# Minibinder variants against a DUF3224 family protein

Target, a DUF3224 family protein from Actinomycetota: MLGDQVGEVTGQAISTRVLGDIGLGPRTEITHHQVGTLCGVQIDSTVTYVGTMRPNGTLAGEGTGFVVTASGQTATFRGTGVGRFTGPGTVSWRGAVFYETSGEELSRLNGIALAFEYTVHDGKSEGKQFEWK

Starting minibinder: MIRIALFKNVKSGDLSLKEFDKVIRSLMELYKNADDNPYFKELVSDLVEGLYNSGDKKKKEIIEKVVKEFSQ

Co-folded model of the target and the binder:
Amino acid sequence: MLGDQVGEVTGQAISTRVLGDIGLGPRTEITHHQVGTLCGVQIDSTVTYVGTMRPNGTLAGEGTGFVVTASGQTATFRGTGVGRFTGPGTVSWRGAVFYETSGEELSRLNGIALAFEYTVHDGKSEGKQFEWK
Amino acid sequence: MIRIALFKNVKSGDLSLKEFDKVIRSLMELYKNADDNPYFKELVSDLVEGLYNSGDKKKKEIIEKVVKEFSQ
Repeated sequence: MLGDQVGEVTGQAISTRVLGDIGLGPRTEITHHQVGTLCGVQIDSTVTYVGTMRPNGTLAGEGTGFVVTASGQTATFRGTGVGRFTGPGTVSWRGAVFYETSGEELSRLNGIALAFEYTVHDGKSEGKQFEWK
Repeated sequence: MIRIALFKNVKSGDLSLKEFDKVIRSLMELYKNADDNPYFKELVSDLVEGLYNSGDKKKKEIIEKVVKEFSQ
């Protein structure tokens, strides 16, 4: 069951690197820079994820990144998800993300799962994160 | 109509020409088999175009060859 929204970000892709096909389909490694809020504090975020193009026309995604709060505290995260094409030039992602931090500002995220909704359109991204209760 | 680009700053520099050829063929196979999914076809097409625009002469020739093969 999804609980409250705990985060919201916007950003843009800054690079795409095509990886070799290891038998699962063509793969792209994409990096986004993002800004927004997480646990009520302002953050900058950098994520790099690999999207694998599946024969059924979806994307399988896996990625890691980090956030920096306005006060300079940090958290790392890892996630996985599925991307679907929901309109012209639009990929809509659903998945889970898991944070780890030693700082107090984001410490509620330790040991919990977040569900994310993430849309990429024209290289621009918008995402929301919800506590998965 | 605003042009939509799903992939930014596309690069392929880490692939050998043999690996690159294989990737392009995989993309064209996905494109061919996605006739009932125009948005997926658009994503694949955008990626191939990005690789073409960023590729050197040999990579451009590979793309032209493979695309021609799949159009026949």

All structures were predicted, and each outcome came from comparing computed interfaces rather than from measurement.

1. The first design carried F7Q+Y39I. Binder loop residue F7 had rested on target T16, T28 and I30, and Y39, in helix 2, on target F85 through P88. With both mutations in place, predicted binding fell, leaving the starting design as the incumbent. No reliable complex emerged; losing either aromatic ring could have been responsible.

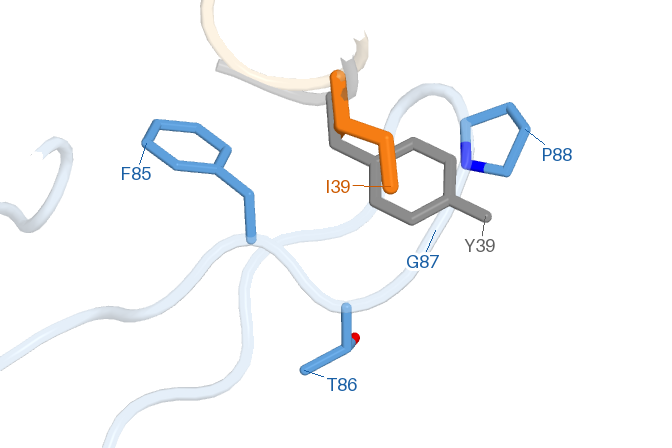
Y39I beside target F85, T86, G87 and P88, with the old side chain gray, the new one orange and target residues blue. Only one of the repeated predictions is pictured each time, with dashes for its possible hydrogen bonds; only those that persist from model to model count as bonds in the text.

2. L30I altered a helix 1 leucine lying against target P26 and M53. The change did not appreciably alter predicted affinity and was not kept. Isoleucine reached only P26, but a new backbone hydrogen bond between binder G13 and target V18 may have offset the lost packing.

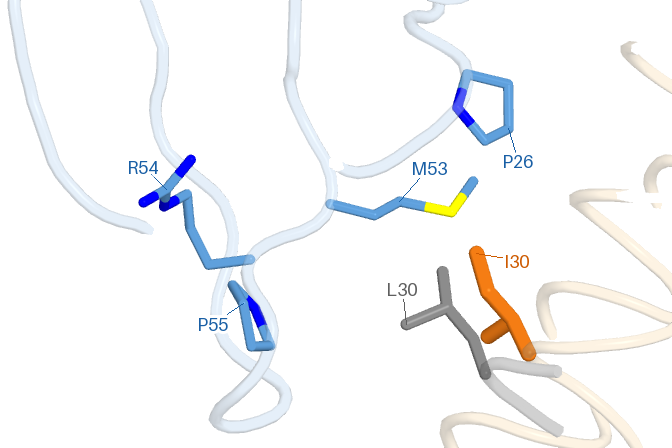
L30I with target P26, M53, R54 and P55.

3. D14Q+L47S replaced a loop aspartate salt-bridged to target R17 and a helix 2 leucine touching target T28 and M53. The target was predicted to be held more weakly, and the pair was dropped. The binder could not be placed reliably, perhaps for want of the charge, the hydrophobic side chain or both.

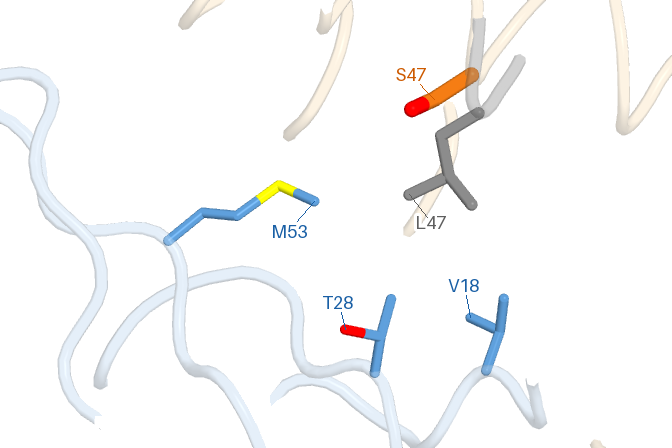
L47S overlaid on the incumbent's pose, with target V18, T28 and M53.

4. N9D changed a loop asparagine that hydrogen-bonded to the backbone of target I14. The design showed roughly the computed affinity of the incumbent, which stayed. Aspartate only grazed target I14 and T16, while binder L15 settled against target L19, suggesting that the hydrogen bond was dispensable.

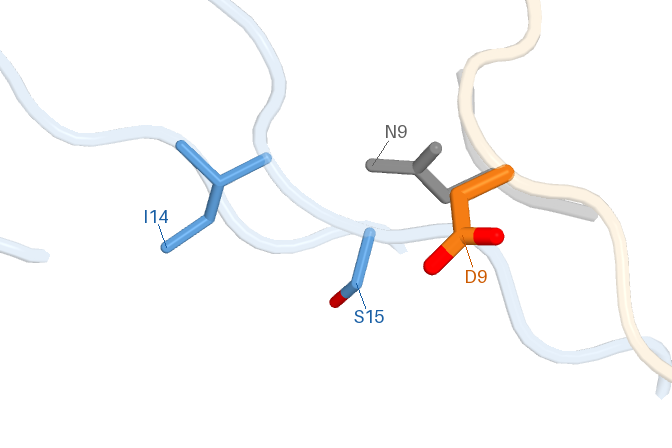
N9D beside target I14 and S15.

5. N9K exchanged the same partner of target I14 for a long, positive side chain. It weakened modelled binding and was discarded. No dependable pose was available to explain this, although repulsion from nearby target R17 was one possibility.

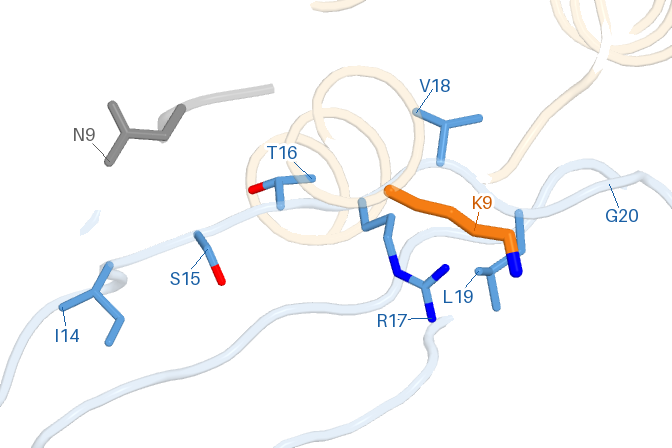
N9K overlaid on the incumbent's pose, along target I14 through G20.

6. L30V shortened the helix 1 side chain that met target P26 and M53. Its predicted effect on binding was negligible, so leucine stayed. Like isoleucine, valine kept P26 and lost M53, while binder G13 bonded to the backbone of target V18. Position 30 apparently tolerated several aliphatic shapes.

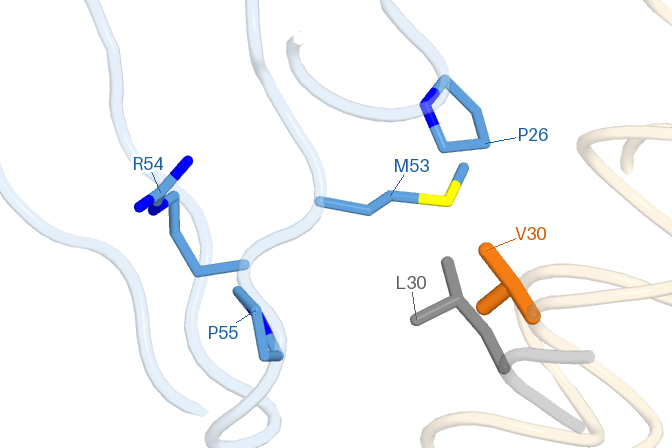
L30V with target P26, M53, R54 and P55.

7. K8L replaced a loop lysine that leaned on target A13 and hydrogen-bonded through its backbone to target T16. With leucine in place, computed binding stayed level, and the incumbent stood. The A13 contact disappeared, but the T16 bonds survived, presumably because they required no particular side chain.

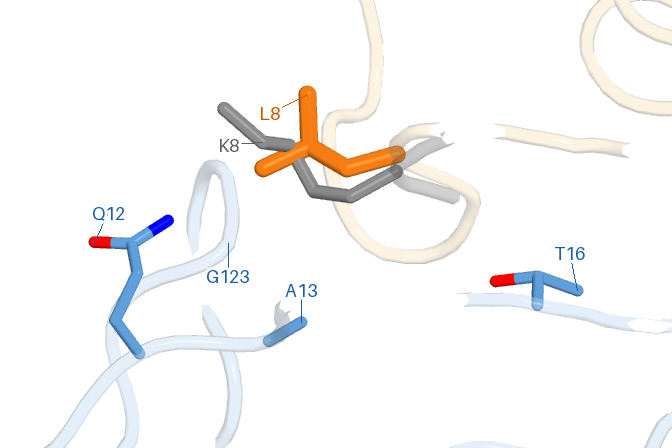
K8L among target Q12, A13, T16 and G123.

8. F7K+N9F changed the loop residues that covered target T16, T28 and I30 and bonded to target I14, respectively. The pair made little difference to predicted affinity and was not retained. Binder K7 found no stable partner, whereas F9 lay on target I14 and S15 and paired backbones with T16. Those gains may have balanced the loss.

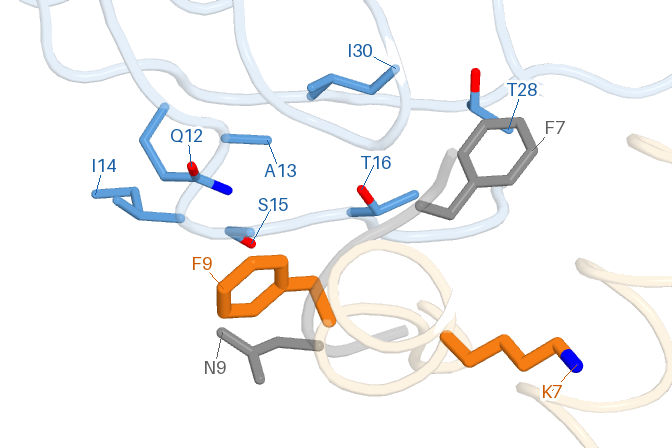
F7K+N9F with target Q12 through T16, T28 and I30.

9. N9D+K11I altered the asparagine bonded to target I14 and a loop lysine whose backbone paired with target T16 and V18. The target was expected to be held about equally tightly, so neither mutation was adopted. Binder I11 preserved the pairing and touched target R17, while D9 again made scant contact. The backbone seemed to matter most at position 11.

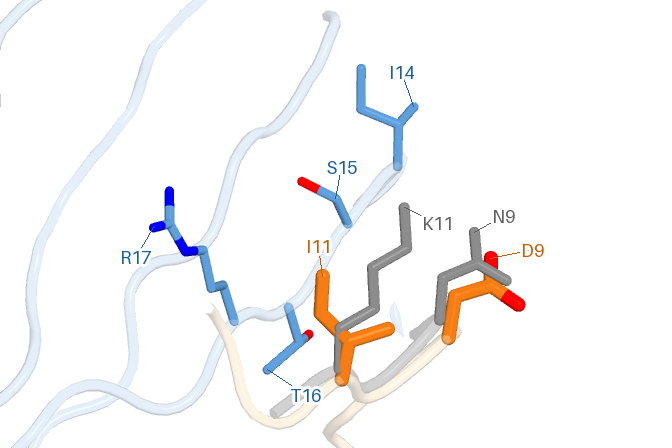
N9D+K11I along target I14 through R17.

10. N9L removed the amide that bonded to target I14. Predicted affinity was on a par with the incumbent's, and asparagine stayed. Leucine packed against I14, possibly compensating as binder F7 slipped off target T16 and I30 and binder L6 left target G89.

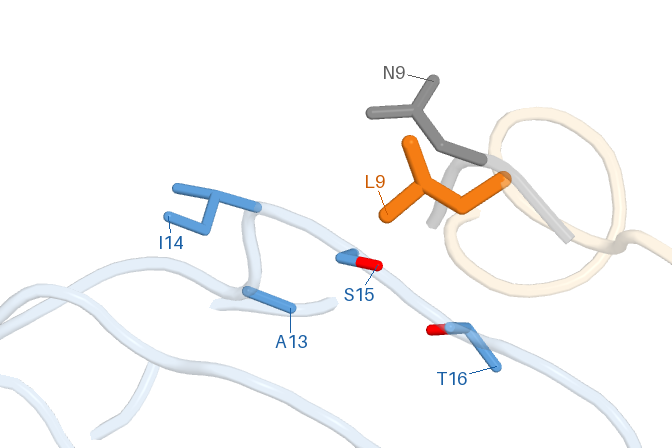
N9L beside target A13 through T16.

11. K8H+N9W put rings at neighbouring loop positions that had engaged target A13, T16 and I14. The pair weakened computed binding and was rejected. No trustworthy complex was obtained. Tryptophan may have been too bulky beside the target strand, but its effect could not be separated from histidine's.

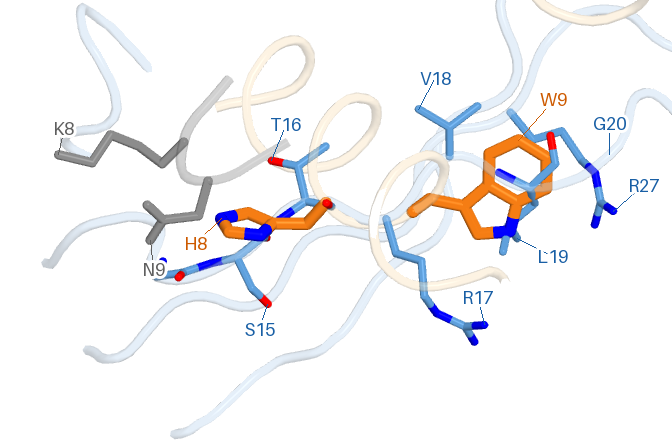
K8H+N9W overlaid on the incumbent's pose, with target I14 through G20 and R27.

12. L15Y+L51H replaced a loop leucine that skimmed target V18, L19 and G20 and a helix 2 leucine resting on V18. The predicted effect was weaker binding, so both leucines stayed. The binding mode was uncertain; crowding by tyrosine or a polar histidine against valine could each have contributed.

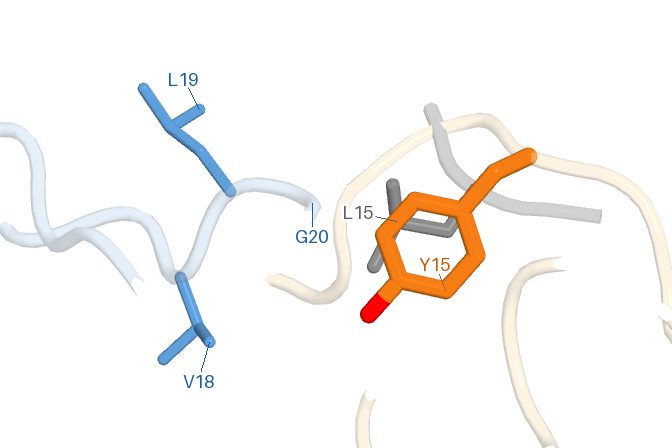
L15Y beside target V18, L19 and G20.

13. L15Q+Y39S changed that same lightly engaged loop leucine and the helix 2 tyrosine covering target F85 through P88. With these mutations, modelled binding fell, and the incumbent remained. No convincing pose formed. Both designs lacking Y39 had fared worse, hinting that its ring mattered, although neither isolated it.

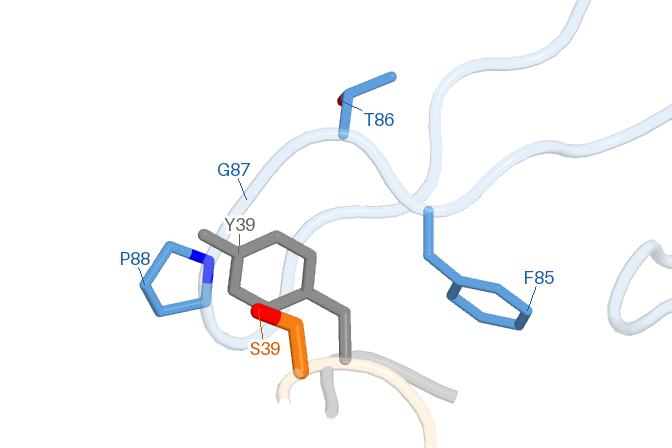
Y39S overlaid on the incumbent's pose, with target F85 through P88.

14. N9G removed the side chain bonded to target I14 altogether. Predicted affinity was essentially unaltered, and the mutation was set aside. Glycine merely brushed target T16, and binder L6 and F7 lost some packing, again suggesting that the asparagine's bond contributed little.

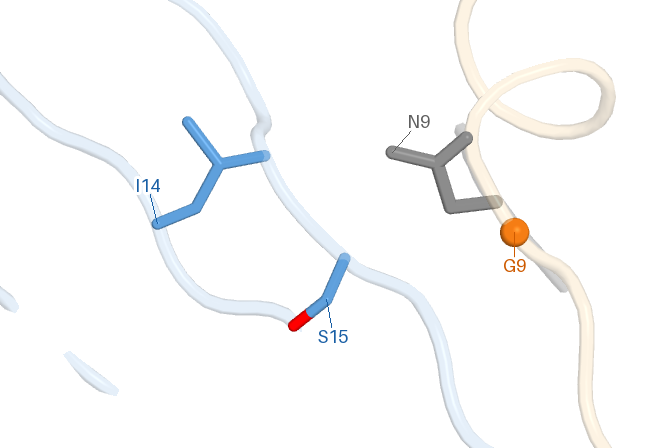
N9G beside target I14 and S15.

15. I4Y enlarged a residue in the binder's N-terminal loop that had rested on target D122. The target was predicted to be held more tightly, and this design became the incumbent. Tyrosine hardly reached D122, and binder L15 gained packing on target L19. That contact had also appeared in neutral designs, so the contacts did not explain the improvement.

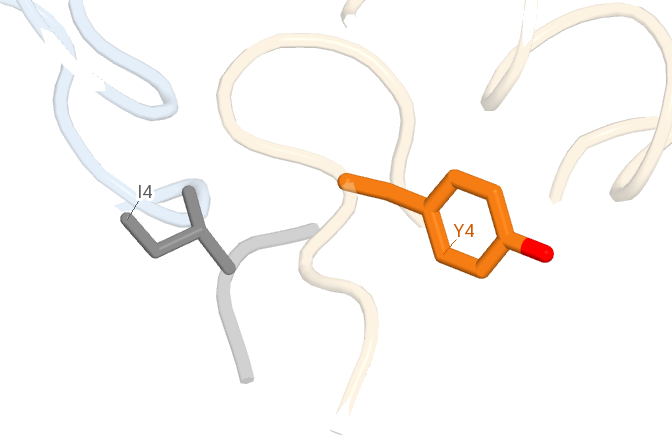
I4Y, with the previous binder overlaid on the new pose.

16. V23Q, made on the I4Y background, replaced a helix 1 valine sitting against target G20. The design showed a loss of computed affinity and was dropped. Glutamine hydrogen-bonded to the backbone of target L19 and lay against D21, while binder S26 lost its bond to D21. The new polar contact probably failed to repay the interactions it displaced.

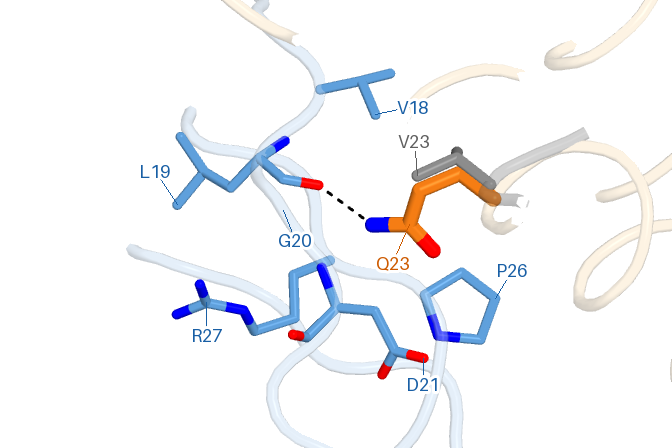
V23Q with target V18 through D21, P26 and R27.

17. K11V changed the loop lysine whose backbone paired with target T16 and V18. It left predicted binding much as it was and was not carried forward. Like isoleucine, valine kept the pairing and added contact with target R17, consistent with β-branched residues suiting an extended chain.

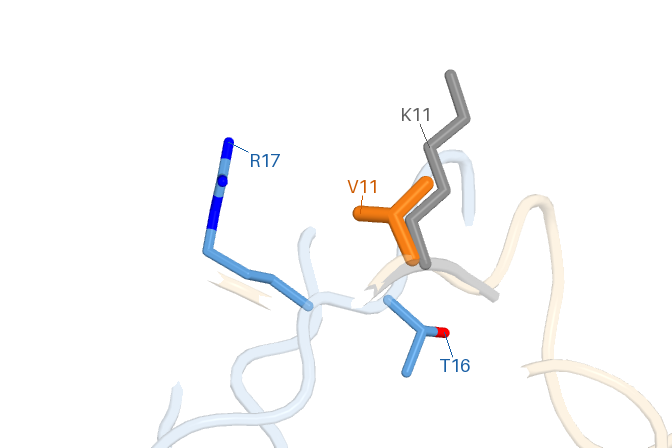
K11V beside target T16 and R17.

18. S26A+L43Y altered both helices. In helix 1, S26 had hydrogen-bonded to target D21 and touched P26; in helix 2, L43 had contacted target F85. The pair greatly strengthened predicted binding and joined I4Y in the incumbent. Alanine gave up the hydrogen bond and nestled against target I22 and P26, while tyrosine spanned target M53, L59 and F85. Better filling of that hydrophobic patch was a plausible cause, but neither mutation was tested alone.

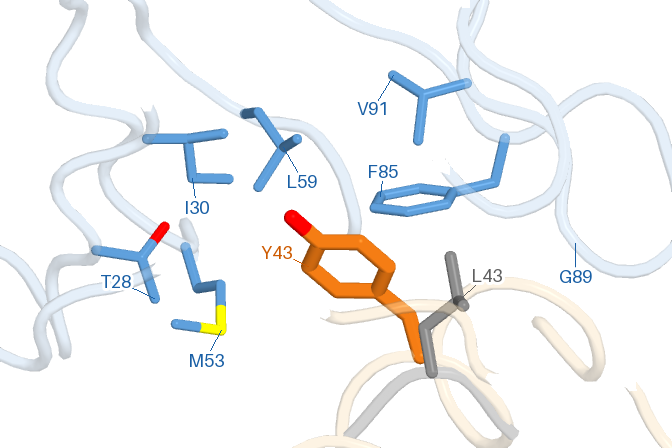
L43Y among target residues including M53, L59, F85 and V91.

19. L6E put a charge in the N-terminal loop, where the incumbent's leucine only grazed target G123. With glutamate in place, predicted binding rose, and the mutation was kept. Binder E6 made a backbone hydrogen bond to target T16 and lay against I30, while binder Y4 settled onto target F85, G89 and T90. The benefit probably came from reseating the loop, since no new salt bridge appeared.

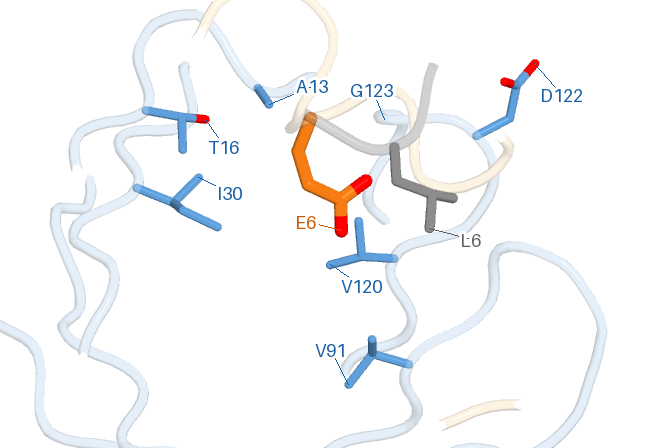
L6E among target residues including T16, I30, D122 and G123.

The best design, I4Y+L6E+S26A+L43Y, was predicted with a confident interface to bind far better than the start: MIRYAEFKNVKSGDLSLKEFDKVIRALMELYKNADDNPYFKEYVSDLVEGLYNSGDKKKKEIIEKVVKEFSQ

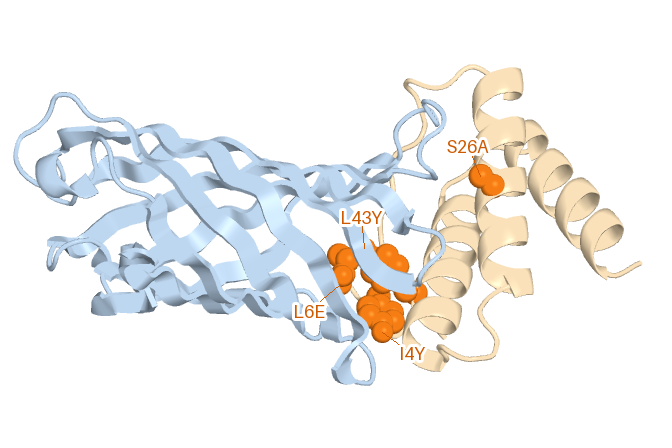
The final complex, with the target pale blue, the binder pale orange and side chains that differ from the start as orange spheres.

The predictions favored aromatic coverage of the target's hydrophobic surface around M53, L59, F85 and V91, supplied by binder Y4, Y39, F40 and Y43. Beside this cluster, small or aliphatic side chains suited the interface: binder V23 on target G20, binder A26, L27 and L30 around target P26, and binder L47 and L51 over target T28, M53 and V18.

Along the target's strand, they favored an extended binder loop, with backbone hydrogen bonds from E6 to target T16 and from K11 to target T16 and V18, plus a salt bridge from binder D14 to target R17. Binder positions 8, 9 and 11 accepted different side chains with no predicted gain, as did position 30 among aliphatic residues.

The predictions argued directly against lysine at binder position 9 and glutamine at 23. More tentatively, because the evidence came from paired mutations, they discouraged removing the binder's Y39 ring or D14 charge, making L47 or L51 polar, or combining H8 with W9.